Engineer: A loop tyrosine stands out at this site on an aminotransferase class III-fold pyridoxal phosphate-dependent enzyme from an unclassified Rhizobium. The target sequence, possibly a single domain, is: MAWINFDGGSTIGHQGSECGIILLDEEHSDGARVTLERCVRVPFAITCGLYGSMAHTVFIGSEQEALDTFHAIKTNLDALIAI

The starting nanobody, numbered sequentially like the target, is: QVQLQESGGGLEQAGDSLRLSCAASGLTLSRNNMGWFRQAPGKEREFVAYISSSGDRTYYTNSVKGRFTISRDNAKNTVYLQMNSLKPEDTAVYYCARLIKGGWIDRPGDYDYWGQGTQVTVSS

Backbone model:
């Protein structure tokens, strides 16, 4: 199944749930989402989860690590959805 | 001055059906992502259902999947929750709410406008 931009990409550049600016925001058609925000006090926040389950937020100090983690979380969620 | 008003709640028996309505003023529902939440006595407000602004995405909490259907009627600026096969554990005050841009669909804190709620009570 494919990952697509949440809400057609309309959230990009807007404030997210961790009060940062959303850089990436994708959802999986089988009910998963990953959102990456650039924040002020903590440089980056990633919120992720399966719809209907508790969402998790991690905080990351560098942009490159945040991008790497965003993609790794998508891969992990793909594996969980396939079970 | 945005207002959301729920209606359609009532007393039902297990197995019955009920349709809730959420009418909006000051807000164009067809341009907004909307959700239904519920709060049982002594419990926290919990996510029930979500509908995207286009209506092409809907999502439900596991305990209501297959029984509840969220829909919208853009001409009436109204969102509905059709509740079939009601159970006593569905007893709660039901709220409709608008998801903030960038918010997460199952986080109550990511919704900025809320209705006053409508009581649904299901007896066995």
């Amino acid at each position: 199944m494919a990952w697509i931009n949440f809400d057609g990409g309309s959230t990009i550049g807007h404030q997210g749930s961790e009060c940062g600016i959303i850089l990436l925001d994708e959802e999986h058609s089988d009910g998963a989402r990953v959102t990456l925000e650039r924040c002020v006090r903590v440089p980056f926040a990633i919120t992720c989860g399966l719809y209907g389950s508790m969402a998790h937020t991690v905080f990351i100090g560098s942009e490159q690590e945040a991008l790497d983690t965003f993609h790794a979380i998508k891969t992990n969620l793909d594996a969980l959805i396939a079970i | 001055q945005v207002q959301l008003q729920e209606s359609g709640g009532g007393l039902e028996q297990a197995g019955d059906s009920l349709r809730l309505s959420c009418a909006a003023s000051g807000l164009t529902l067809s341009r907004n992502n909307m959700g239904w939440f519920r709060q049982a006595p002594g419990k926290e407000r919990e996510f029930v259902a979500y509908i995207s602004s286009s209506g092409d995405r809907t999502y439900y909490t596991n305990s209501v999947k297959g029984r509840f259907t969220i829909s919208r009627d853009n001409a009436k600026n109204t969102v509905y929750l059709q509740m079939n096969s009601l159970k006593p554990e569905d007893t709660a005050v039901y709220y409709c709410a608008r998801l903030i841009k960038g918010g997460w669909i199952d986080r109550p804190g990511d919704y900025d406008y809320w209705g006053q709620g409508t009581q649904v009570t299901v007896s066995s």

How do they meet?

Analyst: That tyrosine, target Y51, lies against binder Y59 and I105. In CDR3, binder W104 rests on target R33, T47, C48, G49 and A55. Binder R57 and R107 form salt bridges with target E27 and E18, and binder N33 hydrogen-bonds to target D7. All structures and outcomes here are computed, with no experiment behind them.

Engineer: Do S52->N and Y59->W, in CDR2, compromise predicted binding?

Analyst: No, they improve it, and this mutant becomes the working design. Position 52 makes no steady contact either way. W59 keeps target G31 and Y51 and adds S29 and D30, so the larger ring is the likelier cause, though the edits come together.

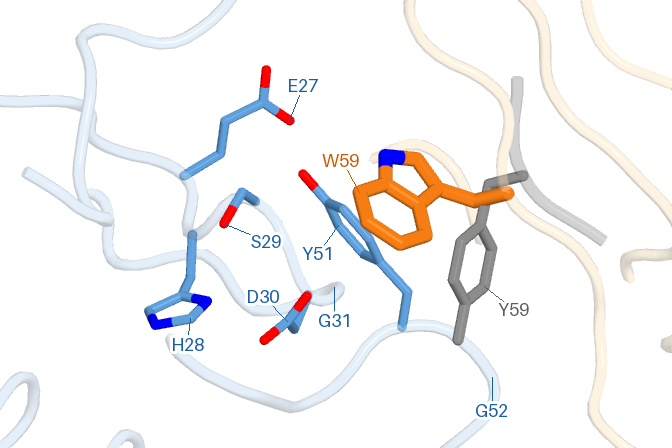
Y59->W near target S29, D30, G31 and Y51, with the old side chain gray, the new one orange and target residues blue. In every panel, a dashed line is a polar contact in that particular model; only those that persist from model to model count as bonds in the text.

Engineer: Is binding lower or higher after W59->Y, K101->R and I105->P?

Analyst: Far lower in the prediction, with no reliable pose. The working design has W59 on target Y51, K101 on H14, and I105 on F6 and Y51. Proline could distort CDR3, but the three effects cannot be separated.

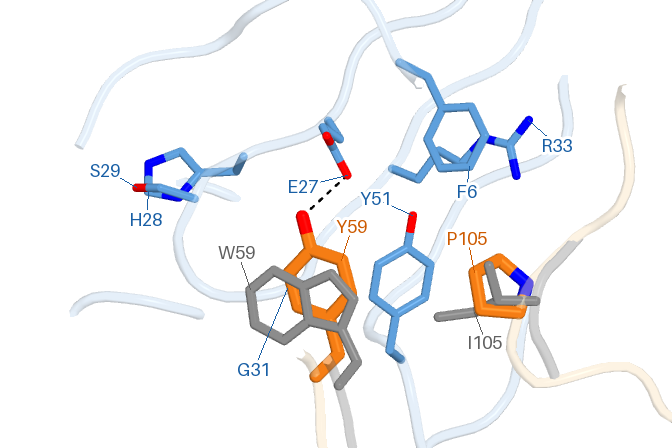
W59->Y and I105->P, with target F6, G31 and Y51.

Engineer: Does the D110->L mutant enhance binding?

Analyst: No, it reduces predicted binding, and its placement is uncertain. D110 in CDR3 hydrogen-bonds to target S17. Leucine cannot, which plausibly explains the loss.

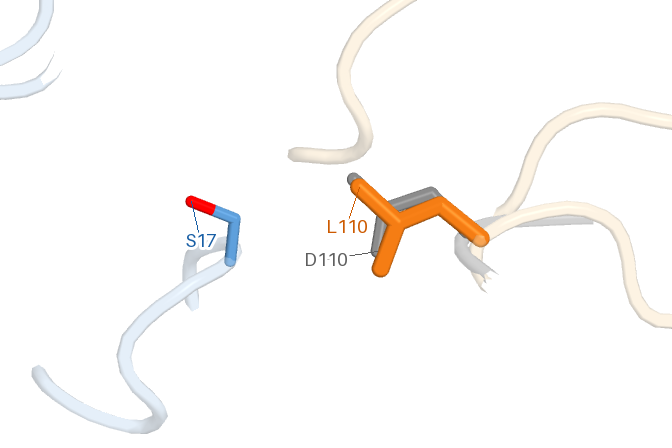
D110->L beside target S17.

Engineer: Rate Y50->W as positive, negative or null for affinity.

Analyst: Positive, the model suggests, so it joins the working design. Y50 in CDR2 only grazes target F6, whereas the broader tryptophan packs against it, probably a better aromatic fit. Binder S53 also gains hydrogen bonds to target D7, although W104 loses T35 and W59 loses S29.

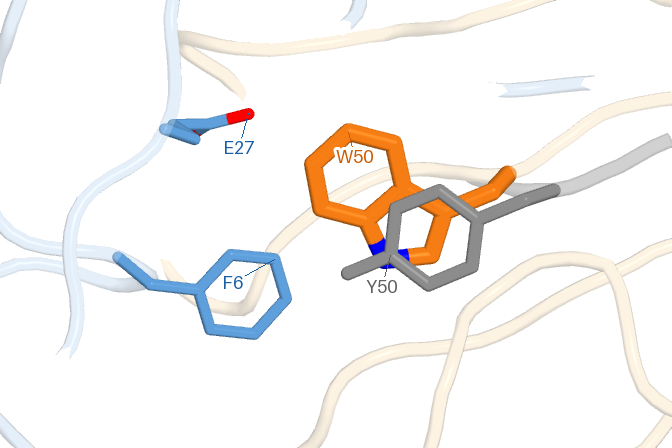
Y50->W with target F6 and E27.

Engineer: Does N33->D compromise binding relative to the working design?

Analyst: Yes, severely in the prediction, leaving no dependable pose. The neutral amide of N33, in CDR1, hydrogen-bonds to target D7. Aspartate would put two negative charges together, so repulsion is a likely cause.

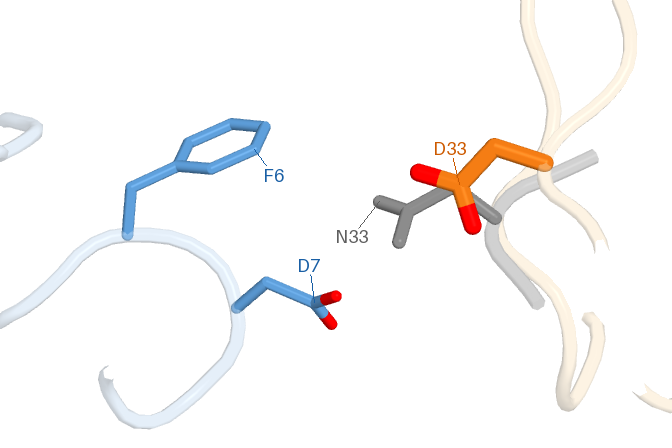
N33->D near target F6 and D7.

Engineer: Is binding lower or higher after S53->G and R107->A?

Analyst: Much lower, as modelled, and the pose is unresolved. Binder S53 holds target D7 through both backbone and side chain, while R107 only brushes S17 and A55 in this design. Losing the serine hydroxyl may matter, but so may shortening the arginine.

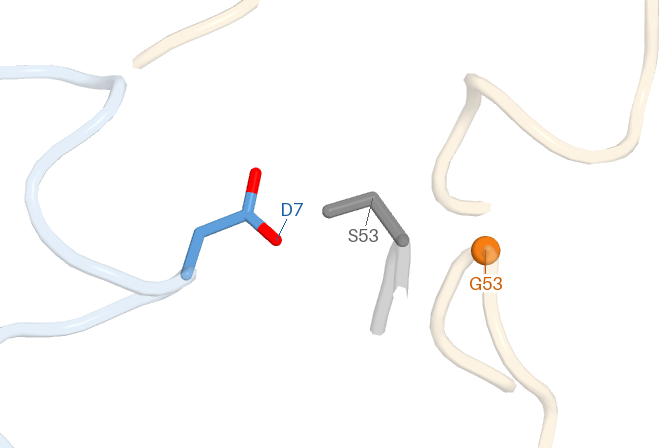
S53->G beside target D7.

Engineer: Does the mutant with G103->L, I105->S and R107->Y enhance binding?

Analyst: No, predicted binding drops sharply, without a trustworthy pose. G103 hydrogen-bonds through its backbone to target R33, I105 covers F6 and Y51, and R107 is marginal. Serine gives up a hydrophobic contact and leucine may crowd the loop, but no edit can be singled out.

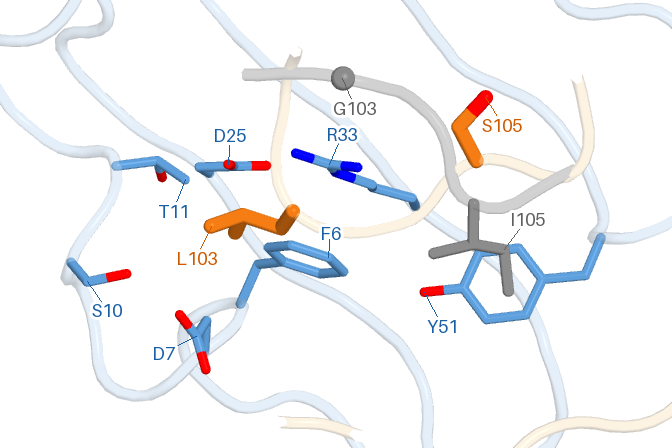
G103->L and I105->S, laid onto the earlier design's pose, with target F6, R33 and Y51.

Engineer: How does G102->A rate for affinity?

Analyst: Null, most likely, by the prediction, so glycine stays. G102 in CDR3 skims target T11, Q15, G16, S17, I22 and R33, while alanine settles against T11. A methyl group seems to fit without adding much.

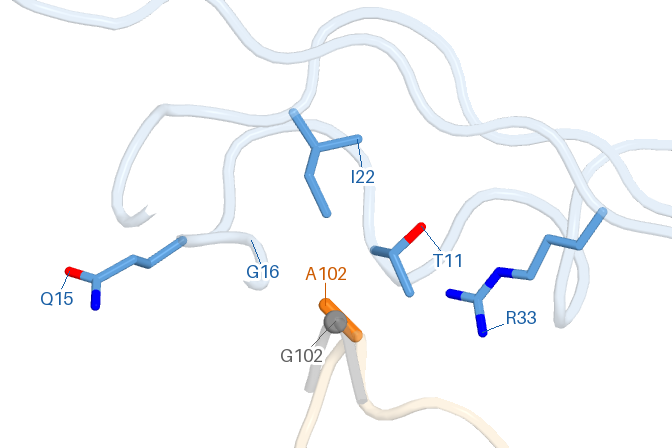
G102->A among target T11, Q15, G16, I22 and R33.

Engineer: Does W59->Y alone compromise binding?

Analyst: Yes, the predicted loss is large. Tyrosine keeps target G31 and Y51 and gains a hydrogen bond to E27, but gives up D30. Binder S53 also loses its bonds to D7. Despite new contacts from W104 and R107, the wider ring appears to seat CDR2 better.

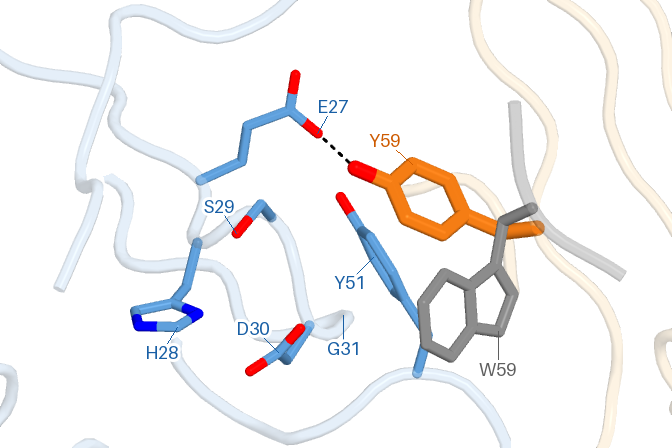
W59->Y with target E27, D30, G31 and Y51.

Engineer: Is binding lower or higher after R57->P and G103->R?

Analyst: Far lower, as computed. R57 in CDR2 forms a salt bridge with target E27 and hydrogen-bonds to the backbone of H28 and S29, whereas proline hardly reaches E27. R103 keeps the backbone bond to R33 and adds packing on G16 and S17. That points toward the proline, without isolating it.

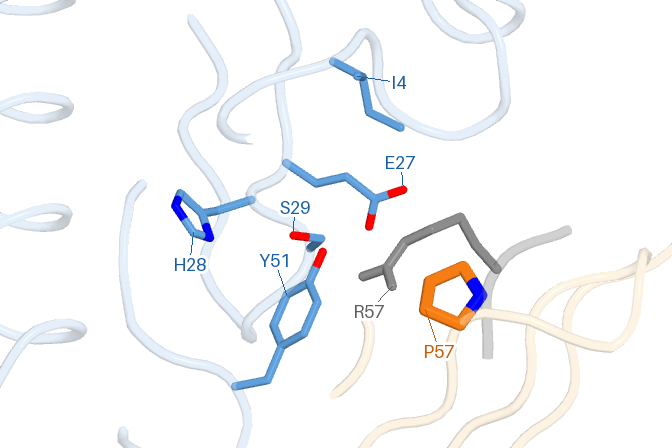
R57->P near target I4, E27, H28 and S29.

Engineer: Does the mutant with W59->N and G103->D enhance binding?

Analyst: No, it greatly reduces predicted binding, and no convincing pose emerges. Asparagine is probably too small to replace the ring on target D30, G31 and Y51. Aspartate also adds charge where glycine bonds to R33, so either edit could contribute.

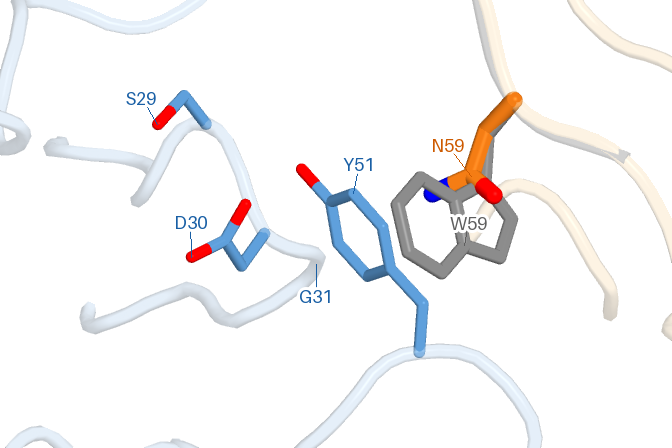
W59->N, laid onto the earlier design's pose, with target S29, D30, G31 and Y51.

Engineer: Rate I105->F with D106->Q for affinity.

Analyst: Positive in the model, and both enter the working design. F105 packs on target Y51 but drops isoleucine's contact with F6. Q106 trades a hydrogen bond to the G52 backbone for light contact with L50, Y51 and S53. Binder W104 regains target T35, and R107 bonds to S17. CDR3 may sit better overall, though neither edit earns the credit alone.

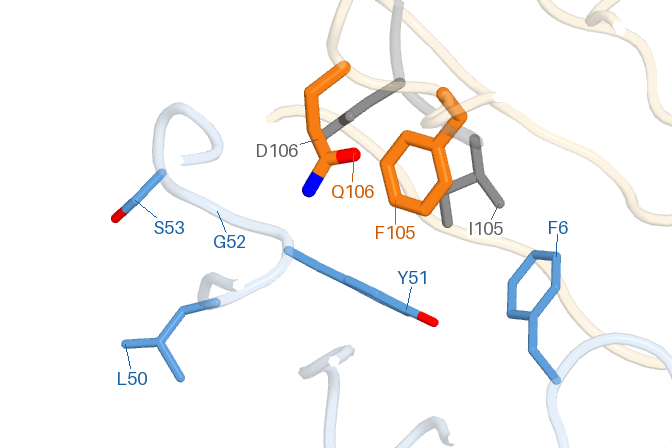
I105->F and D106->Q, with target F6, L50, Y51, G52 and S53.

Engineer: Does R107->M compromise binding?

Analyst: Yes, predicted binding falls. R107 now hydrogen-bonds to target S17 and T57 and forms a salt bridge with E18. Methionine merely grazes S17 and A55, suggesting that this polar patch needs the charged tip more than the length.

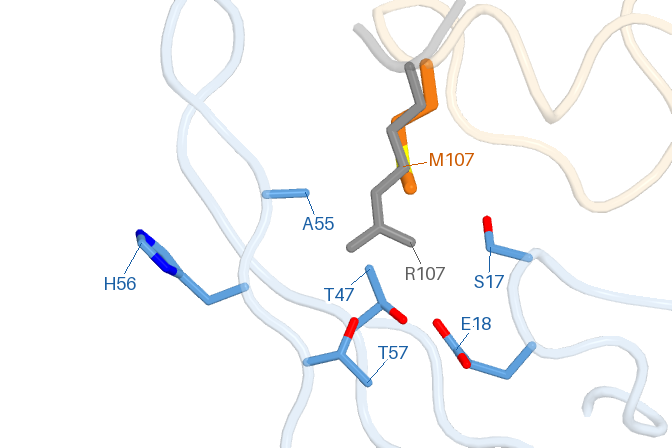
R107->M near target S17, E18, A55 and T57.

Engineer: Is binding lower or higher after N33->Y?

Analyst: Neither; the prediction is essentially the same, and N33 stays. Tyrosine exchanges the hydrogen bond to target D7 for packing on F6 and D7. Binder W50 loses F6, while Q106 gains bonds to the target backbone. The changes seem to cancel, so asparagine's bond is replaceable.

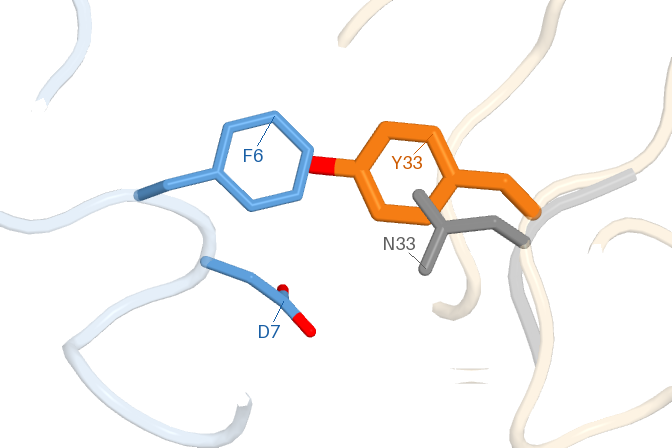
N33->Y beside target F6 and D7.

Engineer: Does the mutant with S54->G, K101->R and Y111->F enhance binding?

Analyst: Yes, it enhances predicted binding and becomes the working design. K101 packs on target S10 and H14, whereas R101 packs on T11 and H14 and hydrogen-bonds to H14. G54 comes just within reach of D7, and position 111 makes no steady contact either way. Binder S53, G102 and Q106 also gain hydrogen bonds. Arginine is a plausible contributor, but is not tested alone.

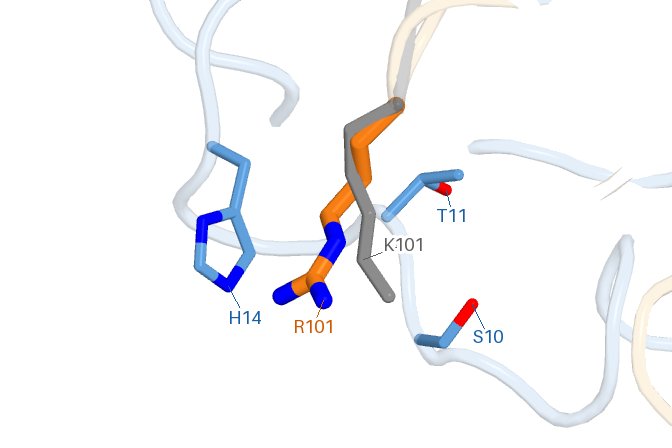
K101->R with target S10, T11 and H14.

Engineer: How does N52->I rate for affinity?

Analyst: Strongly negative, by the prediction. N52 scarcely meets target D7. Isoleucine packs on F6 and D7, but binder S53 loses its backbone bond to D7, and R57 and R101 lose bonds to H28 and H14. A branched hydrophobic group beside that carboxylate may displace its neighbors.

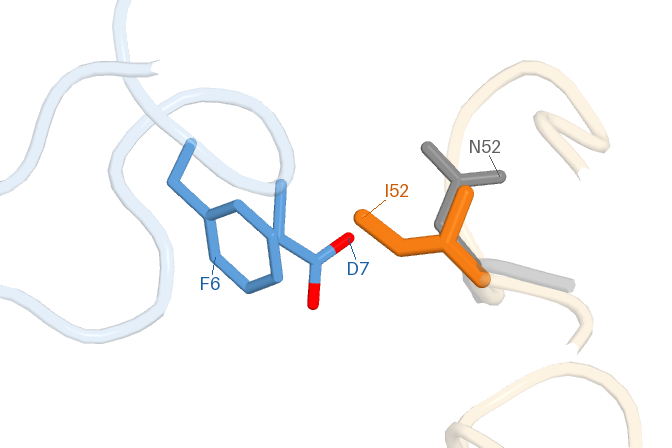
N52->I near target F6 and D7.

Engineer: Which design is best overall?

Analyst: The one carrying Y50->W, S52->N, S54->G, Y59->W, K101->R, I105->F, D106->Q and Y111->F. Its modelled interface is confident and far better than the start: QVQLQESGGGLEQAGDSLRLSCAASGLTLSRNNMGWFRQAPGKEREFVAWINSGGDRTWYTNSVKGRFTISRDNAKNTVYLQMNSLKPEDTAVYYCARLIRGGWFQRPGDFDYWGQGTQVTVSS

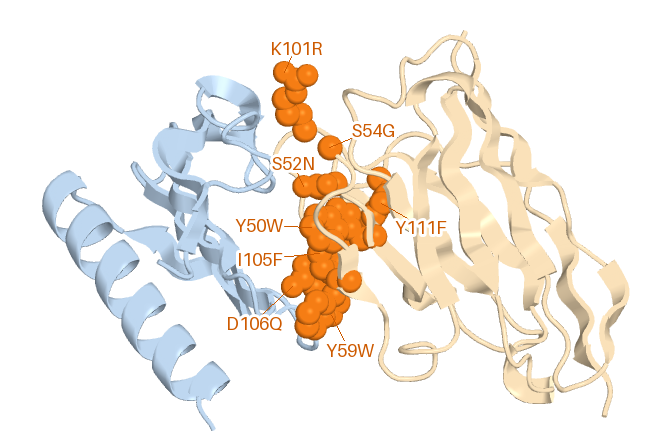
The final complex, with the target pale blue, the binder pale orange and the side chains that differ from the start as orange spheres.

Engineer: What does this target want from a binder?

Analyst: The predictions favor aromatic packing bordered by polar contacts. Tryptophans at binder 50 and 59 cover target F6 and the D30, G31 and Y51 patch, with F105 also on Y51. W104 lies across R33, T35 and their neighbors, though it is never varied. Arginines at binder 57, 107 and 101 meet target E27, E18 and H14. Binder S53 and D110 hydrogen-bond to target D7 and S17, and position 33 accepts asparagine or tyrosine.

They disfavor aspartate at binder 33, isoleucine at 52, a smaller ring at 59, and hydrophobic replacements at 107 or 110. Prolines at 57 or 105 and replacements for G103 appear only in combinations, all predicted to be far worse, so they call for caution.